# Shaping an antibody against a BrnT family toxin

The surface this antibody covers is mostly a helix near the C-terminus of its target, a bacterial BrnT family toxin. The helix presents an arginine, two glutamates and several neutral polar side chains, and beside it lie two isoleucines from neighbouring strands.

The target sequence is: MALEFEWDENKATANYQKHGISFDEAKTVFNDPFSLTIADPQHSLDEDRYIDIGLSAKGRILVIVYTERKSKIRIISCRQATAREQSTYEQQ

The binder is an antibody Fv with the starting sequence: VH: QVQLVQSGAEVKKPGASVKVSCKAFGYTFTSHAIHWVRQAPGQGLEWVGWINTFRGSTNYAQKFQGRVTMTRDTSISTAYMELSRLRSDDTAVYYCARDYFPEEPEDIWGQGTMVTVSS VL: DIQMTQSPSSVSASVGDRVTIACRASESIDSALNWYQQRPGKAPQLLIYAASRLQSGVPSRFSGSGSGTDFTLTINSLQPEDFATYYCQQDYKWPLTFGGGTKLEIK

Structure prediction before any mutation:
């Protein structure tokens, strides 16, 4: 079943300027069968937020903050994984 | 009980090598990487490197590149750090430490291994 | 390499005091900063991870703050067991690097 994605284009532009990662790349992490999903309870006032750590189509390990809205994945932010996060992902 | 148990103290002469072991208990050894950190007497902590215990890949601090080799034997749940061409300023306590998962870190360190390099 | 600078290198304080320790990274490490406590003759123990999150079992008198390059460890109402050496450590990029340490002594 194909996942559907959405995001705020202004947030996507700001994220690219800050981190150099497009949300089009970020969504490819959801094709990684080895991605790790972590609940983000510190930001869950209205909607539960999640953090995925996984490999993008460009071959880098990313951290994606997102929510699930109806039947879509809403991408909030993305960045490259830190050394510790990379180590965790690679230890699988 | 999750723990890391290191080999005993070593006394070495300059130019020799030392190999310190770190045996894991109470968890799946290949689920977490192992870091090596050293501390000279009266000094601060210094990261030496780490090993991916599943794949065997390593990353070393530049200062130790070419003198340190980190390995593991998954059949006995043991990581090793070998430091060659020892000199007096390699005298330190060497710790192994388990890497941790981001959401619920468990801080597990070995007891430390004193390596003394003296003529 | 990311250099981690701690200040002060030592501090004298009395039981009940509030103590702050600073750590500065040579480049932004976002919130990828850990604080360790080391008692004499013992291995380090993790106090705080991700700049501000307390490790399980750490008393609430410890707190961490900061992001980017400037970070602070605060101990409110210092207790006798808190006299130790404290290290910051970044895990943002390889190689991992520690600050030089801050020794907290009884006044």
């Amino acid at each position: 079943m194909a996942l559907e994605f959405e995001w705020d284009e202004n947030k996507a532009t700001a994220n690219y300027q800050k981190h150099g990662i497009s949300f089009d790349e970020a969504k490819t992490v959801f094709n990684d069968p080895f991605s790790l999903t972590i609940a983000d309870p510190q930001h869950s006032l209205d909607e539960d937020r999640y953090i995925d750590i996984g490999l993008s189509a460009k071959g880098r390990i990313l951290v994606i903050v997102y929510t699930e809205r109806k039947s879509k994945i809403r991408i909030i932010s993305c960045r490259q994984a830190t050394a510790r996060e990379q180590s965790t992902y690679e230890q699988q | 009980q999750v723990q890391l148990v290191q080999s005993g103290a070593e006394v070495k002469k300059p130019g020799a090598s030392v190999k310190v072991s770190c045996k894991a208990f109470g968890y799946t050894f290949t689920s977490h990487a192992i870091h090596w950190v050293r501390q000279a007497p009266g000094q601060g902590l210094e990261w030496v490197g780490w090993i991916n215990t599943f794949r065997g890949s390593t990353n070393y601090a530049q200062k130790f590149q070419g003198r340190v080799t980190m390995t593991r034997d998954t059949s006995i749940s043991t990581a090793y750090m070998e430091l060659s061409r020892l000199r007096s300023d390699d005298t330190a306590v060497y710790y192994c430490a388990r890497d941790y998962f981001p959401e619920e870190p468990e801080d597990i360190w070995g007891q430390g291994t004193m390596v003394t390099v003296s003529s | 390499d990311i250099q981690m600078t701690q200040s002060p290198s030592s501090v004298s304080a009395s039981v009940g005091d509030r103590v702050t320790i600073a750590c500065r990274a040579s480049e932004s490490i976002d919130s990828a900063l850990n604080w360790y406590q080391q008692r004499p003759g013992k291995a380090p123990q993790l106090l705080i991870y991700a700049a501000s999150r307390l490790q399980s079992g750490v008393p609430s008198r410890f707190s961490g703050s900061g992001s980017g390059t400037d970070f602070t460890l605060t101990i409110n109402s210092l207790q006798p067991e808190d006299f130790a050496t404290y290290y910051c450590q970044q895990d943002y990029k390889w190689p991992l690097t520690f600050g030089g340490g801050t020794k907290l002594e009884i006044k």

Binder residues are marked HC for the heavy chain or LC for the light chain, and unmarked residues belong to the target. Numbering runs sequentially along each chain and follows no antibody scheme. All structures and outcomes here are predictions from a structural model, plausible but untested by experiment.

At the start, LC Asp91, LC Tyr92 and LC Trp94 meet the beginning of the helix, between Thr82 and Ser87. The third HC loop covers Arg84, Ser87 and Thr88, while the first two HC loops gather around Glu90, Gln91 and Gln92. Each mutant is built on the best design so far, called the incumbent, and compared with it.

## The contacts around target Arg84

The first mutant carries LC Asp91→Asn, and its predicted binding is greatly impaired. LC Asp91 lies against Arg84, forms a salt bridge with it, and makes backbone hydrogen bonds to Ala83 and Arg84. Asparagine has nearly the same shape but no charge, so the loss of the salt bridge is a reasonable suspect. The mutant cannot be placed reliably on the target, however, so its contacts are unknown. The starting design stays.

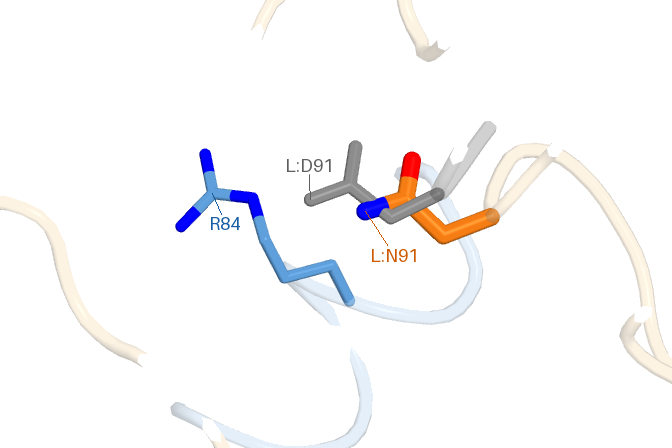
LC Asp91→Asn beside target Arg84, with the old side chain in gray, the new one in orange and the target in blue. Dashes in these pictures mark polar contacts in a single prediction; the description keeps to bonds found in a majority of the models.

The next change is HC Tyr100→Trp, and its computed affinity comes out ahead of the incumbent's. Both rings rest against Arg84, but the larger indole probably offers a better face for the flat, positively charged end of arginine. Nearby, HC Trp50 gains packing and a hydrogen bond with Ser87, and HC Pro102 shifts its contact from Thr88 to Arg84. The change is carried forward.

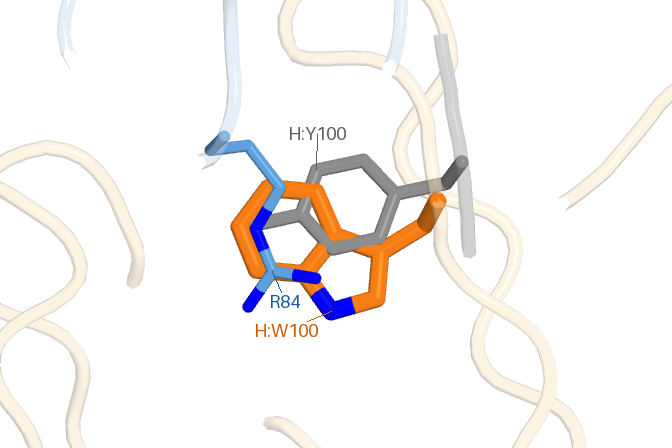
HC Tyr100→Trp beside target Arg84.

Together, HC Asp99→Glu, HC Pro102→Tyr and HC Glu104→Asp are predicted to be favorable for binding. HC Glu99 keeps the hydrogen bond to Ser87, though it gives up a salt bridge that the aspartate makes with Arg84 in the incumbent. HC Tyr102 lies against both Arg84 and Glu85, where proline reaches only the arginine, and HC Trp100 gains a backbone hydrogen bond to Arg84. HC position 104 has no lasting contact with either side chain. Broader coverage of the helix may explain the gain, but no single change can take the credit. All three enter the incumbent.

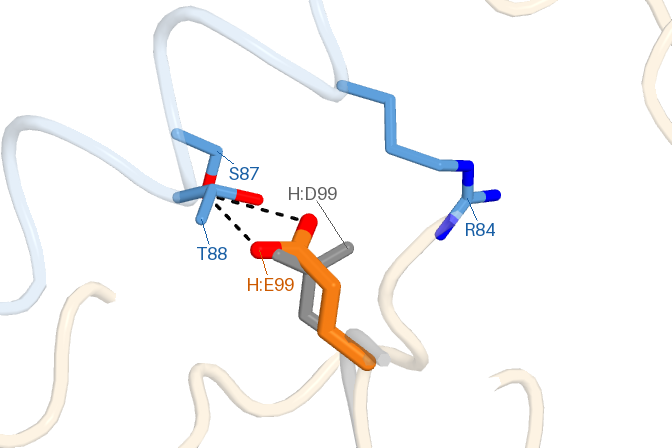
HC Asp99→Glu with target Arg84, Ser87 and Thr88.

## Along the helix to target Ser87 and Thr88

With HC Thr58→Ala, HC Phe101→Ser and LC Lys93→Asp, modelled binding is essentially unchanged. HC position 58 makes no steady contact, and LC position 93 only grazes Ala83 with either charge. Serine at HC position 101 gives up most of the ring's contact with Thr88. Elsewhere, HC Thr53 gains a backbone hydrogen bond to Gln91 while HC Trp50 loses its bond to Ser87, so gains and losses may cancel. The incumbent stays.

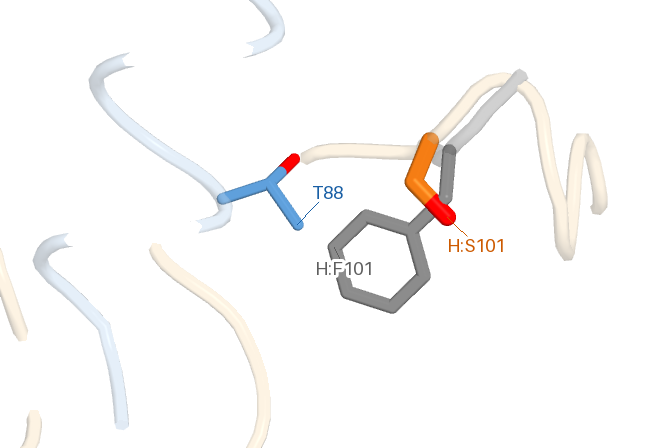
HC Phe101→Ser beside target Thr88.

The next mutant combines HC Ser31→Asn, HC Glu99→Asp and HC Trp100→Met, and its expected affinity falls far behind the incumbent's. HC position 31 remains at the fringe of Gln91. HC Asp99 recovers the salt bridge to Arg84, but HC Met100, though still against the arginine, lacks the backbone hydrogen bond, and HC Tyr102 loses its own contact with Arg84. One reading is that a salt bridge cannot make up for the lost aromatic packing, although the three effects cannot be separated. None is kept.

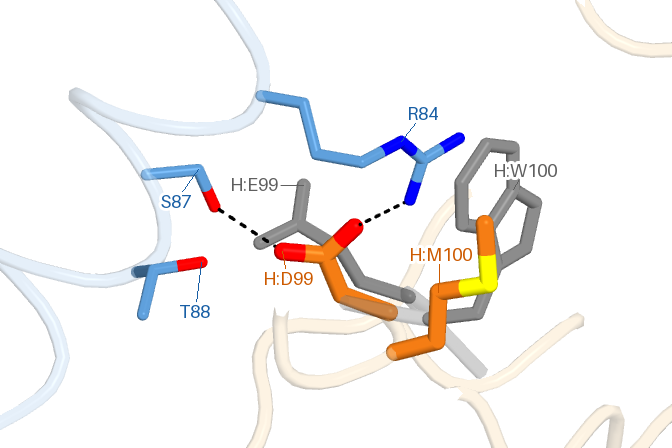
HC Glu99→Asp and HC Trp100→Met with target Arg84, Ser87 and Thr88.

On its own, HC Trp100→Tyr is computed to be unfavorable for binding. Tyrosine still lies against Arg84, and a side-chain hydrogen bond replaces the backbone one. This reversal agrees with the earlier comparison of the two rings and suggests that the broad indole is worth more than a hydroxyl group. Tryptophan remains.

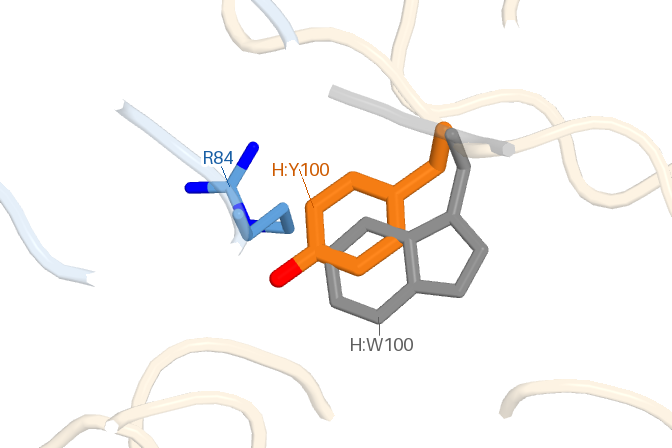
HC Trp100→Tyr beside target Arg84.

In the HC Glu99→Asn mutant, predicted binding is impaired. The shorter, neutral side chain hydrogen-bonds to Arg84 instead of Ser87. HC Trp50 also loses its bond to Ser87, and HC Glu103 leaves Ile38. New hydrogen bonds from HC Tyr102 to Thr82 and from LC Trp94 to Gln86 apparently do not compensate, and the change is dropped.

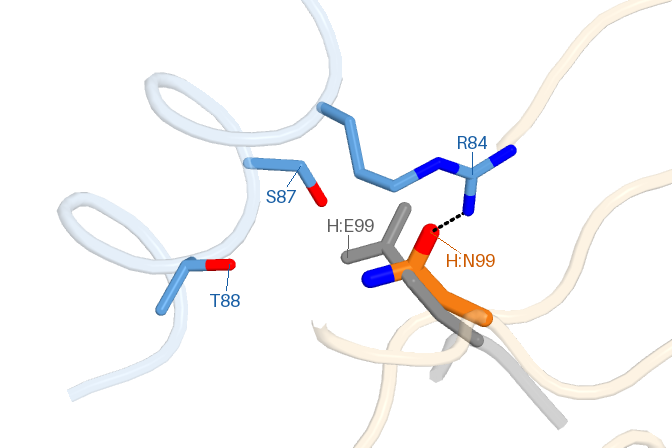
HC Glu99→Asn with target Arg84, Ser87 and Thr88.

For HC Glu99→Ser, the modelled affinity comes out far behind the incumbent's. Serine only brushes Arg84 and Ser87, and the hydrogen bond to Ser87 disappears, although HC Asn52 gains one to Gln91. Taken with the asparagine result, this suggests that the position benefits from glutamate's reach, its charge, or both. Glutamate stays.

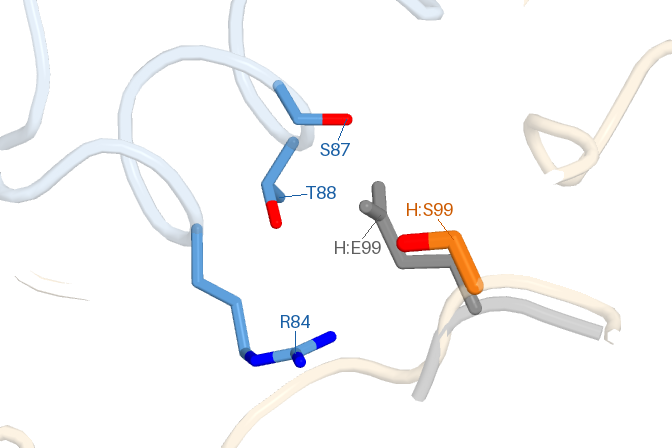
HC Glu99→Ser with target Arg84, Ser87 and Thr88.

## The two ends of the helix

LC Tyr92→Arg is predicted to be about neutral for binding. This residue holds Ala83 through a hydrogen bond between backbones, which arginine makes too, and that may be why so different a side chain is tolerated. HC Phe101 gains contacts with Ile38, Ile53 and Glu85, while HC Asn52 loses its packing against Gln91 and HC Tyr102 its packing against Arg84. The incumbent is retained.

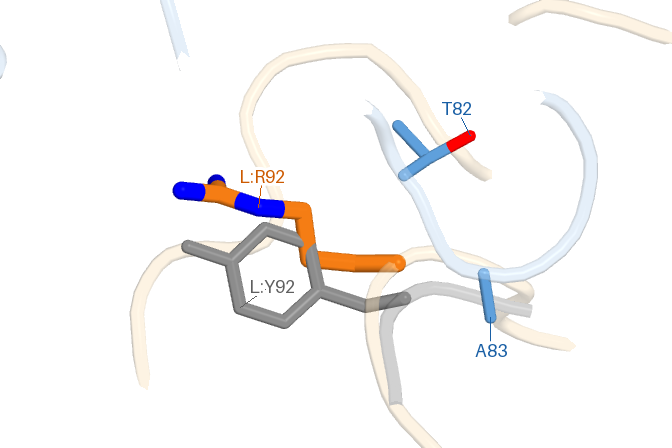
LC Tyr92→Arg with target Thr82 and Ala83.

When HC Phe54→Leu, HC Tyr102→Asp and LC Asp91→Asn are combined, computed binding is severely impaired. HC Leu54 preserves the contacts with Gln91 and Gln92. HC Asp102 forms a salt bridge with Arg84, but gives up the ring's packing and brings a negative charge close to Glu85. LC Asn91 keeps its backbone bonds but loses the salt bridge, and LC Trp94 comes away from Ser87. Repulsion and the missing LC charge are both plausible causes: an acid placed near an arginine must also suit that arginine's neighbours. The mutant is set aside.

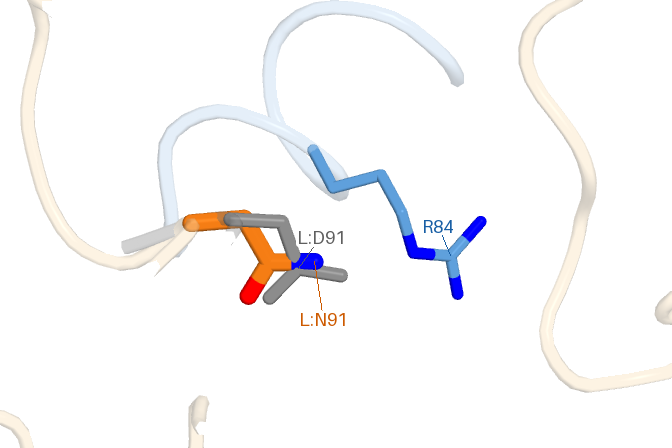
LC Asp91→Asn beside target Arg84.

The expected affinity of a mutant with HC Thr53→Leu, HC Glu99→Asp and LC Trp94→Tyr trails the incumbent's by a wide margin. In the incumbent, HC Thr53 hydrogen-bonds to Gln91, HC Glu99 does so to Ser87, and LC Trp94 covers Ala83 and Ser87. Leucine has no hydroxyl, and the other two replacements are smaller than the originals. With no dependable model of this complex, the cause remains open, and all three changes are discarded.

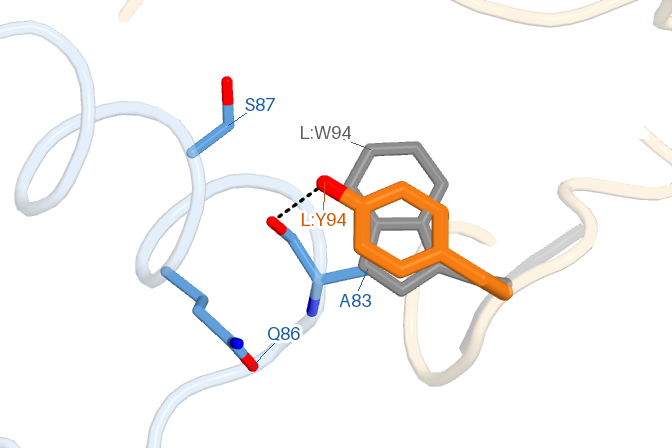
LC Trp94→Tyr with target Ala83, Gln86 and Ser87.

HC Phe54→Lys is modelled as favorable for binding. Phenylalanine rests against Gln91 and Gln92, whereas lysine lies along Gln92 and hydrogen-bonds to its backbone. A flexible chain tipped with an amine probably suits this polar end of the target better than a ring does. HC Thr53 also gains a backbone bond to Gln91 and HC Phe101 reaches Ile38 and Ile53, while HC Tyr102 loses contact with Arg84. This mutant becomes the incumbent.

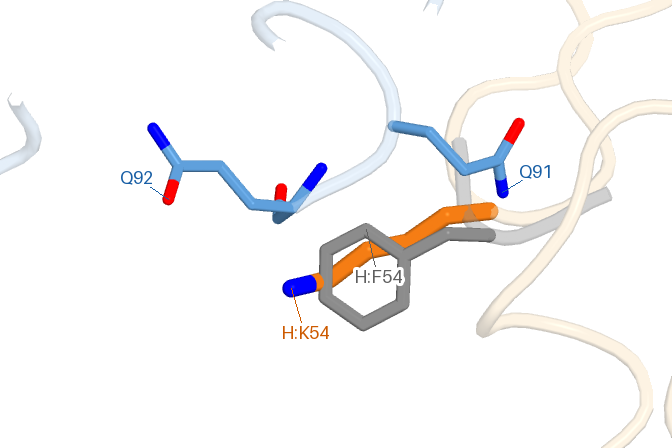
HC Phe54→Lys with target Gln91 and Gln92.

## Target Arg84 and the flanking loops

HC Trp100→Tyr is now made in this new background, and predicted binding is strongly impaired. Tyrosine stays against Arg84 and makes both backbone and side-chain hydrogen bonds to it, so the local contacts do not explain the drop. Its neighbour HC Phe101, however, loses Ile38, Ile53 and Arg84, while HC Tyr102 picks up Ile38. Tryptophan may help to position the rest of the loop, and it is kept.

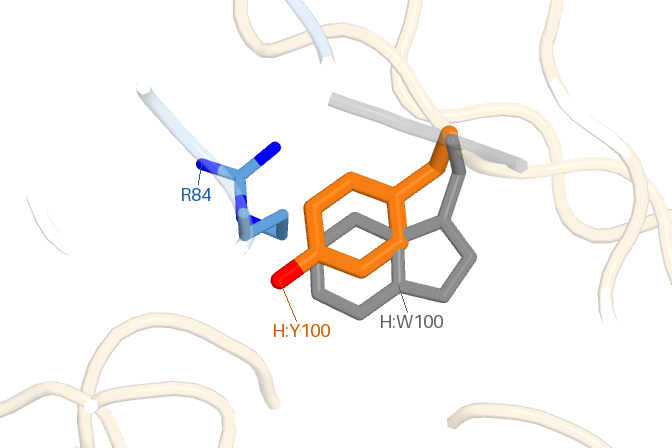
HC Trp100→Tyr next to target Arg84.

With HC Asn52→Tyr, LC Asp91→Tyr and LC Trp94→Thr, computed affinity ends up far behind the incumbent's. These changes remove an amide that bonds to the Glu90 backbone, the acid that pairs with Arg84, and the ring that covers Ala83 and Ser87. The model finds no trustworthy binding arrangement, so the loss cannot be assigned to any one of them. The incumbent stands.

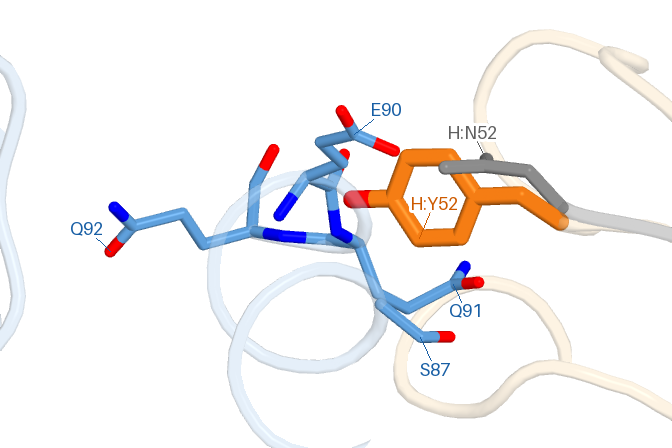
HC Asn52→Tyr, with the mutant laid onto the earlier design's pose, near target Ser87, Glu90, Gln91 and Gln92.

HC Trp100→Glu is expected to be highly unfavorable for binding. An acid might seem a natural partner for Arg84, yet no salt bridge forms. Glutamate keeps only the backbone hydrogen bond and loses the packing. HC Glu99 moves against Arg84, and HC Tyr102 trades its packing on Glu85 for Ile38. This position appears to need a broad surface more than an opposite charge, so the change is not adopted.

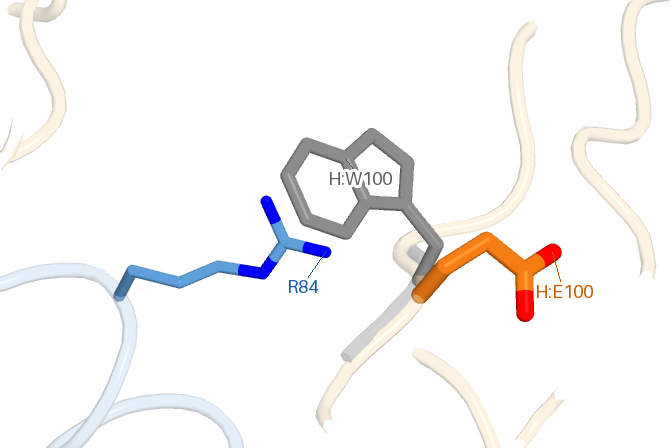
HC Trp100→Glu beside target Arg84.

For the mutant with HC Ser31→Asn, LC Ala32→Val and LC Tyr92→Phe, modelled binding is greatly impaired. The changed positions give little clue why: HC Asn31 still only skims Gln91, LC Val32 makes fuller contact with Thr82, and LC Phe92 keeps the tyrosine's contacts. Farther away, HC Lys54 and LC Trp94 gain hydrogen bonds and HC Tyr102 returns to Arg84, but HC Phe101 loses Ile38, Ile53 and Arg84. A shift in how the antibody sits may be responsible. None of the changes is kept.

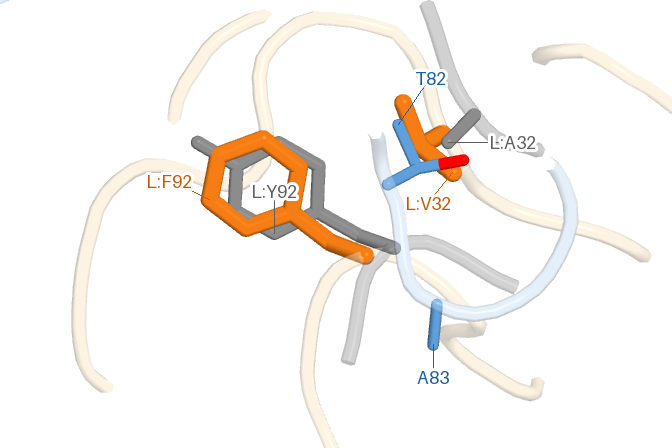
LC Tyr92→Phe and LC Ala32→Val with target Thr82 and Ala83.

The predicted affinity of LC Asp91→Pro comes out far behind the incumbent's. The backbone bonds to Ala83 and Arg84 survive, but both the salt bridge and the packing against Arg84 vanish. HC Glu99 gains contact with the arginine, while HC Phe101 again loses it and the two isoleucines. As with asparagine, backbone bonds alone seem insufficient here, and aspartate stays.

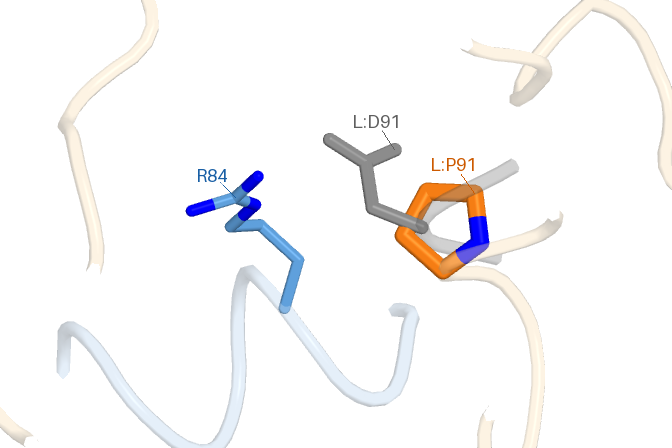
LC Asp91→Pro beside target Arg84.

## Beside target Gln91

HC Ala33→Tyr is computed to be strongly unfavorable for binding. Tyrosine keeps the backbone hydrogen bond to Gln91, adds packing against Ser87 and Gln91, and bonds to Glu90. HC Glu99 and HC Tyr102 also gain contacts with Arg84. Yet HC Trp50 loses both its packing and its hydrogen bond with Ser87, and HC Asn52 comes away from Gln91. The large ring probably wins its contacts by crowding out better-placed neighbours, so alanine is retained.

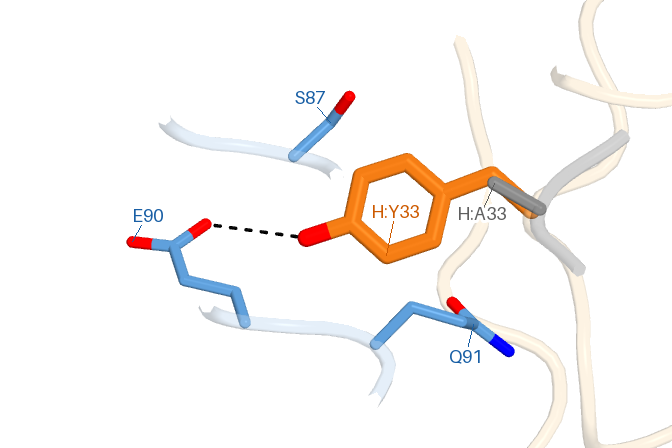
HC Ala33→Tyr with target Ser87, Glu90 and Gln91.

## The whole interface

The best design overall carries HC Phe54→Lys, HC Asp99→Glu, HC Tyr100→Trp, HC Pro102→Tyr and HC Glu104→Asp, with the LC unchanged. It is predicted to bind far better than the starting design, and its interface is modelled with confidence.

Its sequence is: VH: QVQLVQSGAEVKKPGASVKVSCKAFGYTFTSHAIHWVRQAPGQGLEWVGWINTKRGSTNYAQKFQGRVTMTRDTSISTAYMELSRLRSDDTAVYYCAREWFYEDPEDIWGQGTMVTVSS VL: DIQMTQSPSSVSASVGDRVTIACRASESIDSALNWYQQRPGKAPQLLIYAASRLQSGVPSRFSGSGSGTDFTLTINSLQPEDFATYYCQQDYKWPLTFGGGTKLEIK

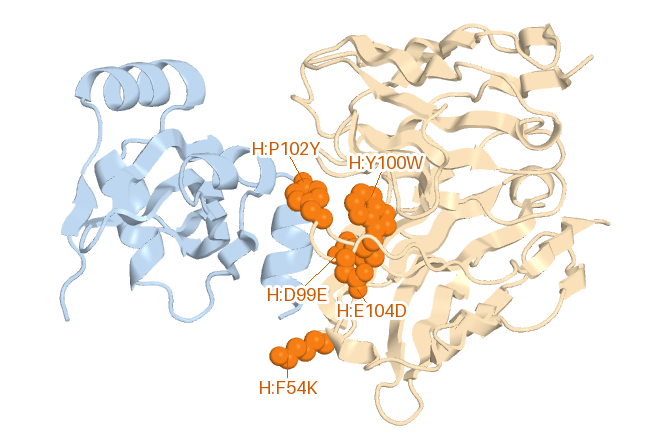
The whole final complex, with the target in pale blue, the binder in pale orange and the side chains that differ from the start as orange spheres.

The predictions favor a binder that holds Arg84 in two ways, with an aspartate at LC position 91 for the salt bridge and a tryptophan at HC position 100 for broad packing. For Ser87, they prefer glutamate at HC position 99 to shorter neutral residues, with HC Trp50 and LC Trp94 alongside. At the target's C-terminus they favor polar partners: lysine at HC position 54 joins the hydrogen bonds that HC Asn52, HC Thr53 and HC Arg55 make with Glu90, Gln91 and Gln92.

The rings of HC Phe101 and HC Tyr102 together cover Glu85, Thr88 and the two isoleucines, although neither position is tested alone, and one mutant lacking the phenylalanine comes out even. LC position 92, which bonds through its backbone, tolerates arginine.

The predictions argue against removing the acid at LC position 91, replacing the indole at HC position 100 and putting a bulky ring at HC position 33, and less certainly against placing a negative charge near Glu85. They favor new contacts that leave the established hold on Arg84 and Ser87 in place.